Designing a nanobody against the toxin RelE

A protein surface that mixes charged and oily groups poses an awkward chemical problem. A binder must cover the nonpolar patches, yet any charge or backbone group it cuts off from water needs a new partner. The site on the addiction module toxin RelE from Alphaproteobacteria was such a surface, with strands and helices presenting arginines and glutamates beside hydrophobic side chains. All structures and binding effects described here are computed estimates, and only experiments could confirm them.

The target sequence was: MPWRVRFEERAKKDMKRIGSVDRERIARFIRDRIVNRSDPREIGEALAGPFSGYWKYRIGDYRIIAAIEDEVVTVVVVRIGNRREVYR

The starting nanobody was: QVQLVESGGGLVQAGGSLRLSCAASGFTVSDAEIWWYRQAPGKEREWVAAIYDVGDLTWYADSVKGRFTISRDNAKNTVYLQMNSLKPEDTAVYYCNVLASGRGGRSREYWGQGTQVTVSA

Predicted structure:
């Protein structure tokens, strides 16, 4: 059974600013690589310090920042952007 | 308030088709992750199909791939499950489910009350 995915409001706004081709590529990456596995952390990078508890994923020039909610088997996407924008 | 109401179930012969509807209120279906589940008597609830709120992203359990199609109609705030080539093993109560932000910002699942699908041999 795949993990669920939910987008927080800022991540939805981030996606709307991205062109349709890249939006589709990002959505397919989330489905095929992040949530279609037993542990979505396997291909992610845990963040530390003030971002402790969040995970980062890379798709070309884009970055996905997410929280992982084990109790509801859900990846919560909080930010999506290029490497210059995602940390703002 | 988030509410989901399933409809369109019924009795159908094997090889037939049904279209289930999940009418939503309290949120916009284009902004939400909507999944279909089913539960046969004496069995665990199983995932069937999903449609996400970003991209043209859908996917299906292996047991229904190629036979079922999930879609949404944003004007009617409704998600559909088109079920073709039905088999007796598809007999179950079908539920739609939305994942939204709940108390404290944590994700929370909301369920409909279900619609019965019965496929006769």
């Amino acid at each position: 059974m795949p993990w669920r995915v939910r987008f927080e409001e800022r991540a939805k706004k981030d996606m709307k600013r991205i062109g349709s081709v890249d939006r589709e590529r990002i959505a397919r990456f989330i489905r095929d690589r992040i949530v279609n596995r037993s542990d979505p952390r396997e291909i992610g990078e845990a963040l530390a310090g003030p971002f402790s508890g969040y995970w980062k994923y890379r798709i070309g020039d884009y970055r996905i920042i997410a929280a992982i909610e084990d109790e509801v088997v859900t990846v919560v996407v909080v930010r999506i952007g290029n490497r210059r924008e995602v940390y703002r | 308030q988030v509410q989901l109401v399933e409809s369109g179930g019924g009795l159908v012969q094997a090889g037939g088709s049904l279209r289930l509807s999940c009418a939503a209120s309290g949120f916009t279906v284009s902004d939400a992750e909507i999944w279909w589940y089913r539960q046969a008597p004496g069995k665990e609830r199983e995932w069937v199909a999903a449609i996400y709120d970003v991209g043209d992203l859908t996917w299906y359990a292996d047991s229904v791939k190629g036979r079922f199609t999930i879609s949404r109609d944003n004007a009617k705030n409704t998600v559909y499950l088109q079920m073709n080539s039905l088999k007796p093993e598809d007999t179950a109560v079908y539920y739609c489910n939305v994942l939204a932000s709940g108390r404290g910002g944590r994700s929370r699942e909301y369920w409909g009350q279900g619609t019965q699908v019965t496929v006769s041999a």

Residues are numbered sequentially along each chain, without an antibody numbering scheme. At the start, the binder's CDR1 met the target strand running from Arg4 to Phe7, and its CDR2 reached from that strand to helix residues Met15, Ala27 and Arg31. CDR3 made many polar contacts, to the target's Arg4, Arg6, Glu69 and Glu71. At each step a script altered the working design, meaning the best so far, and the variant was compared with it. All changes were in the binder.

In the first step, L57M was predicted to leave binding about the same. In CDR2, methionine rested against the target's Ala27 just as leucine had, while the binder's Glu33 lost a hydrogen bond to the backbone of target Phe7. A more flexible chain of similar size found no new partner, and Leu57 stayed.

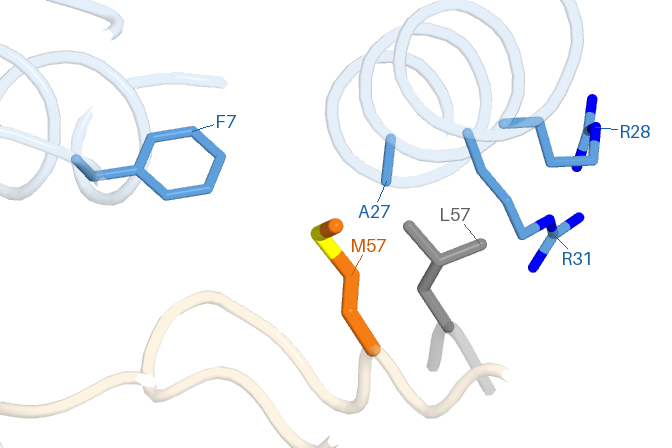
L57M is shown near target Phe7, Ala27, Arg28 and Arg31, with the old side chain gray, the new one orange and target residues blue. Throughout, dashed lines are the polar contacts of just the one model drawn; only those that persist from model to model count as bonds in the text.

D53K+R106D was predicted to diminish binding. Asp53 in CDR2 had only grazed the target's Lys12, whereas Arg106 in CDR3 had formed a salt bridge with the target's Glu71. The variant could not be placed reliably. Each reversal could have brought like charges together, but their effects could not be separated, and neither was kept.

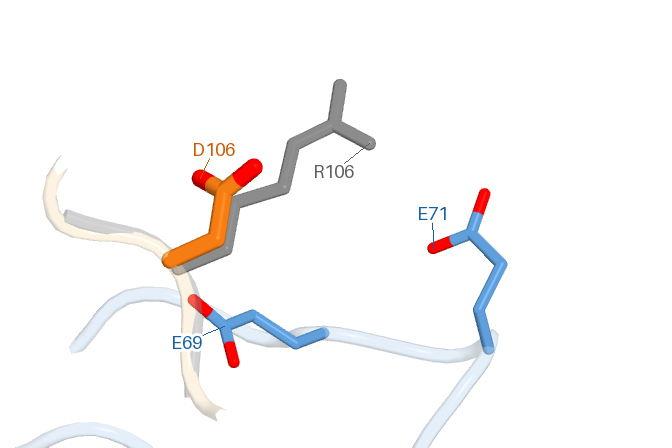
R106D is shown with target Glu69 and Glu71.

Y52I+S101R came next and was predicted to boost binding. In CDR2, Tyr52 had lain against the target's Val5, and the smaller isoleucine met Phe7 instead, while the binder's Trp35 and Trp59 took up contact with Val5. In CDR3, Ser101 had hardly reached the target's Arg6, but arginine extended to a salt bridge with Glu8. Rearranged packing and the new charge pair may together have outweighed the loss of binder Glu33's hydrogen bond and binder Leu99's contact with Arg6. Both changes entered the working design.

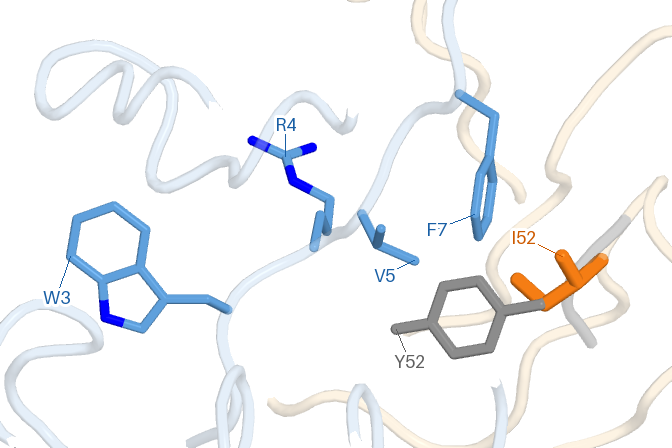
Y52I is shown with target Trp3, Arg4, Val5 and Phe7.

With L57F, the predicted boost to binding was large. Leucine had touched only Ala27 on the target helix, whereas phenylalanine spread across Arg23, Glu24 and Ala27. The binder's Arg101 also settled against target Arg6. Alanine leaves room on a helix surface, and charged neighbors have nonpolar stems, so a broad ring probably covered this patch better than leucine or methionine could. Phe57 was carried forward.

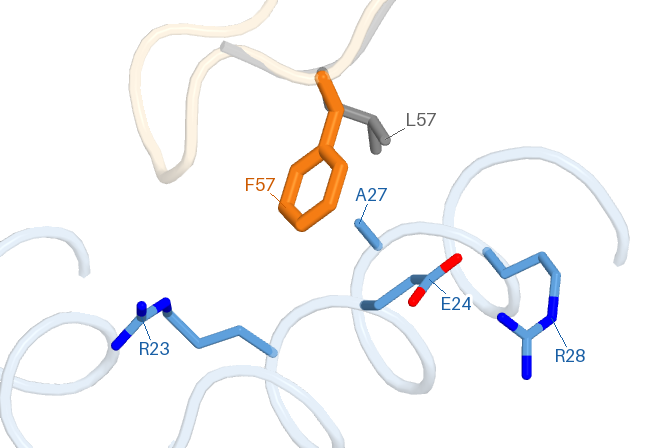
L57F is shown with target Arg23, Glu24, Ala27 and Arg28.

R101G was predicted to diminish binding. Arginine had leaned on the target's Arg6 and paired with Glu8, while glycine only brushed Arg6. This single change showed that the side chain mattered, presumably through its reach and charge, although glycine may also have loosened the loop. Arg101 remained.

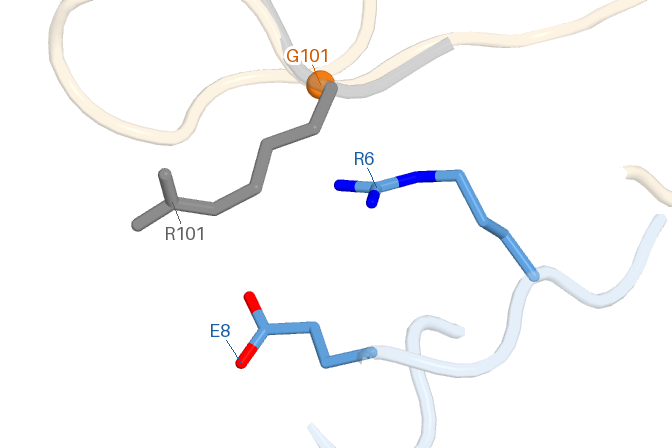
R101G is shown with target Arg6 and Glu8.

For D31N+E109Y, binding was predicted to diminish sharply. Position 31 in CDR1 kept its backbone hydrogen bond to the target's Lys12. In CDR3, Glu109 had formed a salt bridge with target Arg4, whereas tyrosine lay against Arg4 and Val72 and hydrogen bonded to the Val72 backbone. Other contacts came and went, with the binder's Trp35 leaving Val5 and its Tyr37 leaving Arg4. The bulky ring may have disturbed its neighbors, but the pair also removed negative charge near a basic surface, so the cause was uncertain. Both changes were dropped.

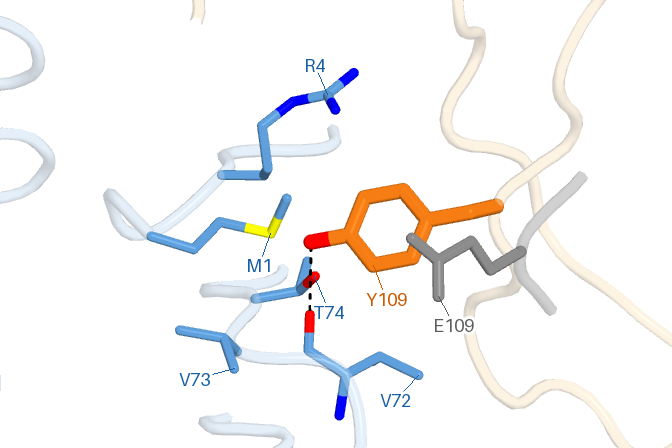
E109Y is shown with target Met1, Arg4, Val72, Val73 and Thr74.

E33Y+R101N was predicted to diminish binding greatly. In the working design, Glu33 of CDR1 touched the target's Phe7 and again hydrogen bonded to its backbone, and Arg101 paired with target Glu8. No dependable complex emerged for the variant. Tyrosine may have crowded the strand, and asparagine could not supply arginine's charge. The pair was discarded.

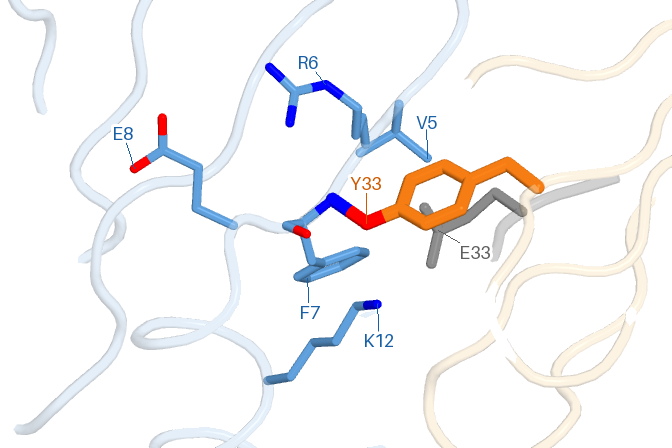
E33Y is shown with target Val5, Arg6, Phe7, Glu8 and Lys12.

The single change S107V was predicted to diminish binding severely. Ser107 in CDR3 had hydrogen bonded to the target's Arg6 and Glu69, with its backbone also bonding to Glu69. Valine offered only nonpolar contact with Arg6 and Val72. Nearby, the binder's Gly105 lost its backbone bond to Arg6, and Arg101 lost its contact there too. The small hydroxyl apparently organized a polar network that extra greasy surface could not replace, and serine was retained.

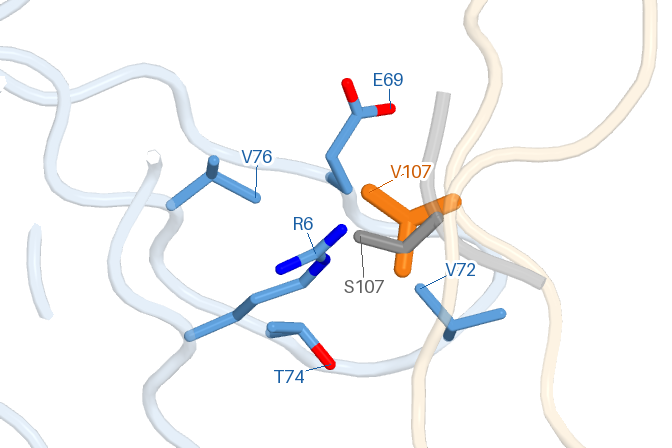
S107V is shown with target Arg6, Glu69, Val72, Thr74 and Val76.

Under I52L+A100D, predicted binding diminished steeply. Isoleucine had sat against the target's Phe7, but leucine merely skimmed Val5 and Phe7. Ala100 in CDR3 had been at the fringe of target Arg6, and aspartate found no lasting partner, while the binder's Arg101 slipped off Arg6. Either the altered branching or an unpaired charge could have been responsible, and neither change was adopted.

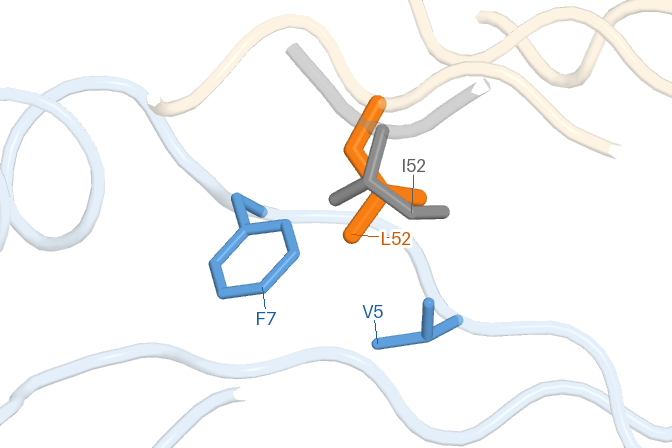
I52L is shown with target Val5 and Phe7.

I52E+R106Q was also predicted to diminish binding by a wide margin, and its placement was uncertain. By now Arg106 had only faint contact with the target's Arg6, Glu69 and Glu71, while Ile52 lay against Phe7. Putting a carboxylate beside that ring seemed the likelier cost, though it was not tested alone. The working design stood.

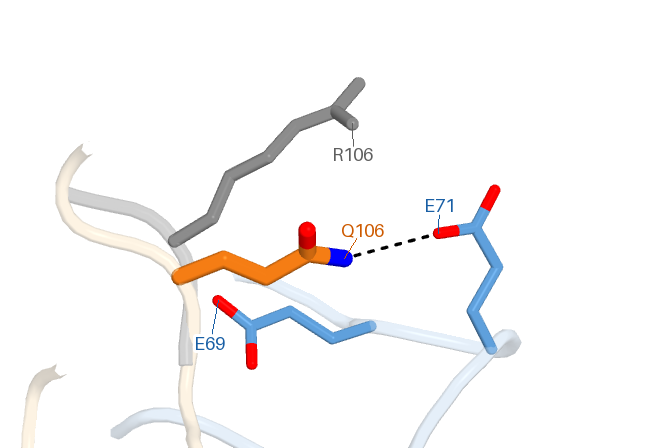
R106Q is shown with target Glu69 and Glu71.

L99K was predicted to diminish binding strongly. Leu99 in CDR3 had nestled against the target's Arg4 and Thr74, and the lysine variant had no trustworthy binding position. A positive charge close to the target's Arg4 and Arg6 was plausibly repelled, so leucine stayed.

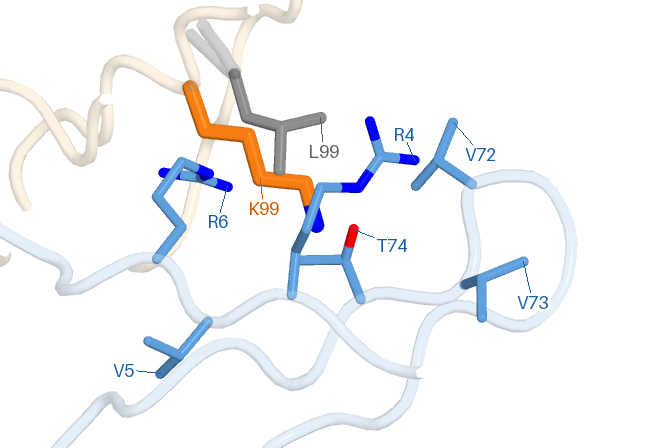
L99K is shown with the variant laid onto the earlier design's pose, beside target Arg4, Val5, Arg6, Val72, Val73 and Thr74.

E33S was predicted to boost binding. Glutamate had touched the target's Phe7 and bonded to its backbone, while serine bonded to the backbone of Val5. The binder's Asp53 then took over the hydrogen bond to Phe7 and made contact with Arg6 and Phe7. Shortening one side chain seemed to make room for another, so that more of the strand's backbone found a partner. Ser33 joined the working design.

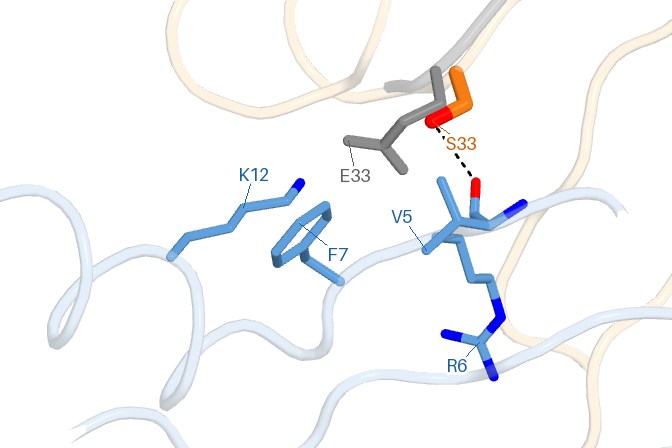
E33S is shown with target Val5, Arg6, Phe7 and Lys12.

For S33W+W35R, the prediction was greatly diminished binding. These CDR1 changes removed serine's bond to the target's Val5 backbone and the tryptophan ring that had covered Met1, Arg4 and Val5. The variant had no reliable pose. Crowding at position 33 and a positive charge facing Arg4 were both reasonable explanations, and the pair was set aside.

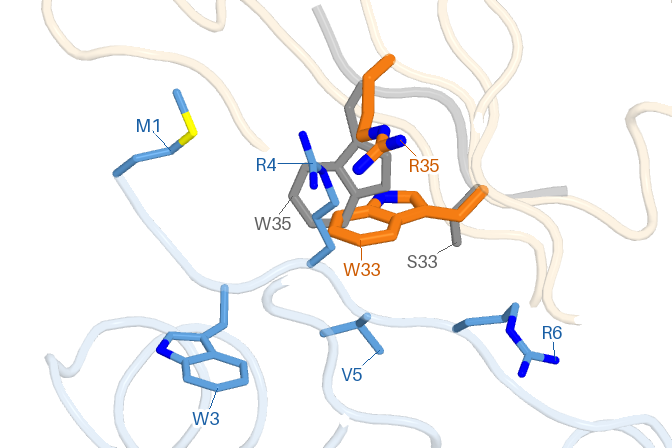
W35R and S33W are shown with target Met1, Trp3, Arg4, Val5 and Arg6.

I52F+V54I was predicted to diminish binding heavily. The nanobody adopted a different pose, in which Phe52 touched the target's Val5, Phe7 and Ala27. Position 54 left Phe7, Lys12 and Met15 for Arg4, Val5 and Arg6. The original fit in CDR2 perhaps could not accommodate both larger side chains, and the smaller ones were kept.

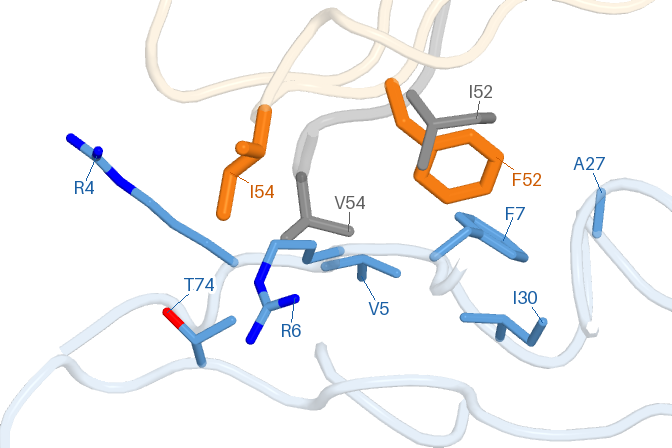
V54I and I52F are shown with the old binder laid onto the new pose, beside target Arg4, Val5, Arg6, Phe7, Ala27, Ile30 and Thr74.

D31G+N97L was predicted to boost binding. Glycine preserved the hydrogen bond to the target's Lys12, which required only backbone. In CDR3, Asn97 had hydrogen bonded to target Arg4, and leucine packed against that residue instead. The binder's framework Tyr37 now supplied a hydrogen bond to Arg4, and Ser33 gained contact with Arg6. Arginine may have been well served by nonpolar cover beside a polar partner, but neither change could be credited alone. Both were carried forward.

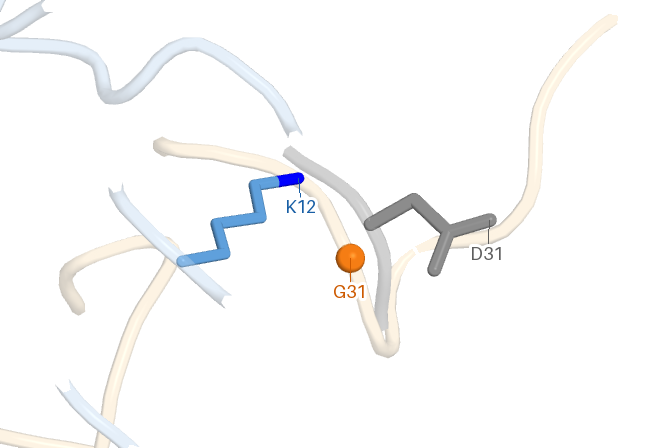
D31G is shown with target Lys12.

E109L was predicted to make little difference to binding. Leucine kept glutamate's contact with the target's Val72 but gave up the salt bridge to Arg4. The binder's Leu99 gained contact with Arg6 and Thr74, while its Ile52 left Val5 and its Trp59 left Ile30. The salt bridge thus appeared dispensable here, suggesting that its loss alone might not explain the earlier result with tyrosine. With no gain, Glu109 stayed.

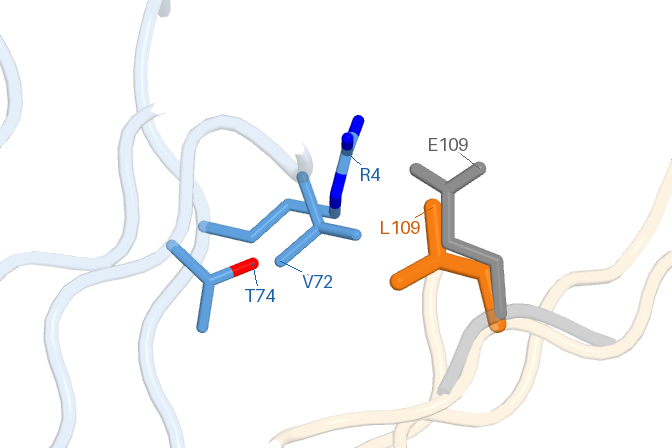
E109L is shown with target Arg4, Val72 and Thr74.

After L99P, predicted binding was essentially unchanged. Leucine had pressed on the target's Arg4, whereas proline only lightly touched Arg4, Val5, Arg6 and Thr74. The binder's Ser33 and Ile52 lost some packing, but its Arg101 no longer held its charge close to target Arg6. These effects may have cancelled. Tolerance of proline suggested that lysine's problem had been charge or length more than lost packing. Leu99 was retained.

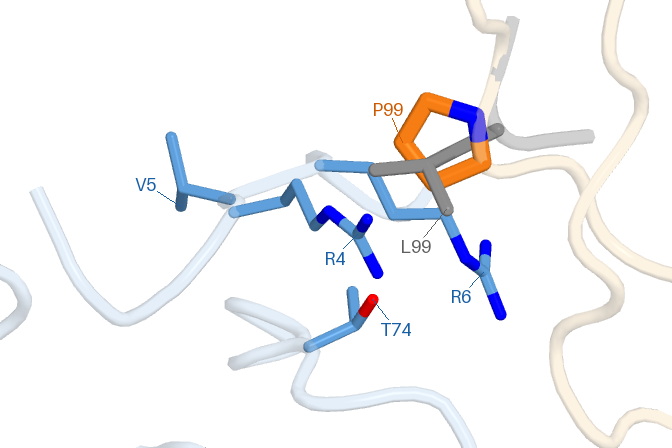
L99P is shown with target Arg4, Val5, Arg6 and Thr74.

D53Y+R106K was predicted to diminish binding. Tyrosine touched the target's Phe7, Lys12 and Met15, but lacked aspartate's contact with Arg6 and its bond to the Phe7 backbone. The binder's Ser33 also lost its bond to Val5, and its Phe57 shifted from Arg23 toward Arg28. Lys106 remained as peripheral as arginine had been. The lost backbone bonds were the likelier cause, though the changes were not separated, and neither was kept.

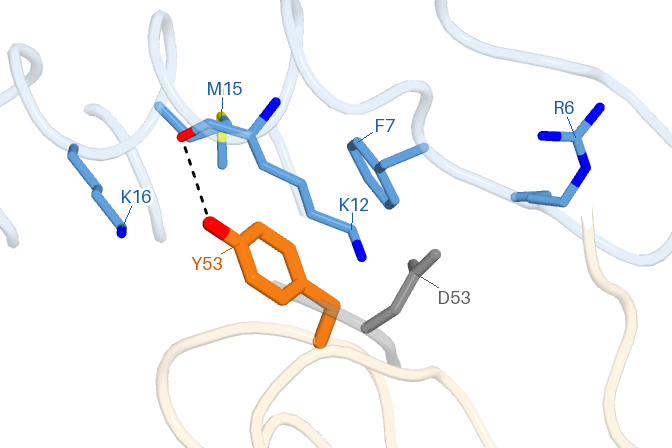
D53Y is shown with target Arg6, Phe7, Lys12, Met15 and Lys16.

The best design overall therefore carried D31G+E33S+Y52I+L57F+N97L+S101R. It was predicted to bind far better than the starting nanobody, and its interface was modelled with confidence.

The final sequence was: QVQLVESGGGLVQAGGSLRLSCAASGFTVSGASIWWYRQAPGKEREWVAAIIDVGDFTWYADSVKGRFTISRDNAKNTVYLQMNSLKPEDTAVYYCLVLARGRGGRSREYWGQGTQVTVSA

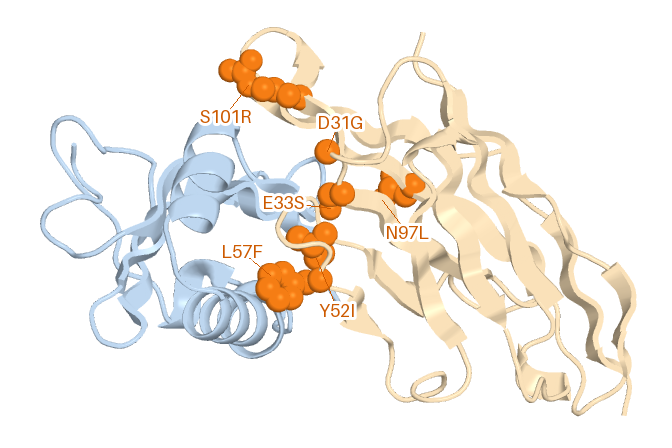
The whole final complex is shown with the target pale blue, the binder pale orange and side chains that differ from the start as orange spheres.

The predictions favored a binder that satisfied the backbone of the target's Val5 and Phe7 with short polar side chains, here Ser33 and Asp53. Around them, the binder's Trp35, Ile52, Val54 and Trp59 covered hydrophobic surface, and an aromatic ring at 57 suited the helix around target Ala27. In CDR3, they favored serine at 107 for target Arg6 and Glu69, and arginine at 101 for Glu8. Target Arg4 was accommodated by nonpolar side chains at binder positions 97 and 99, with Tyr37 as a hydrogen bond partner. Binder position 31 contributed through its backbone, and 109 accepted glutamate or leucine.

The clearest things to avoid, according to the predictions, were lysine at binder position 99, losing the hydroxyl at 107 and removing the side chain at 101. Paired changes argued more tentatively against bulk at 33, 53 or 109, enlarging 52 and 54 together, and charge at 35 or 52.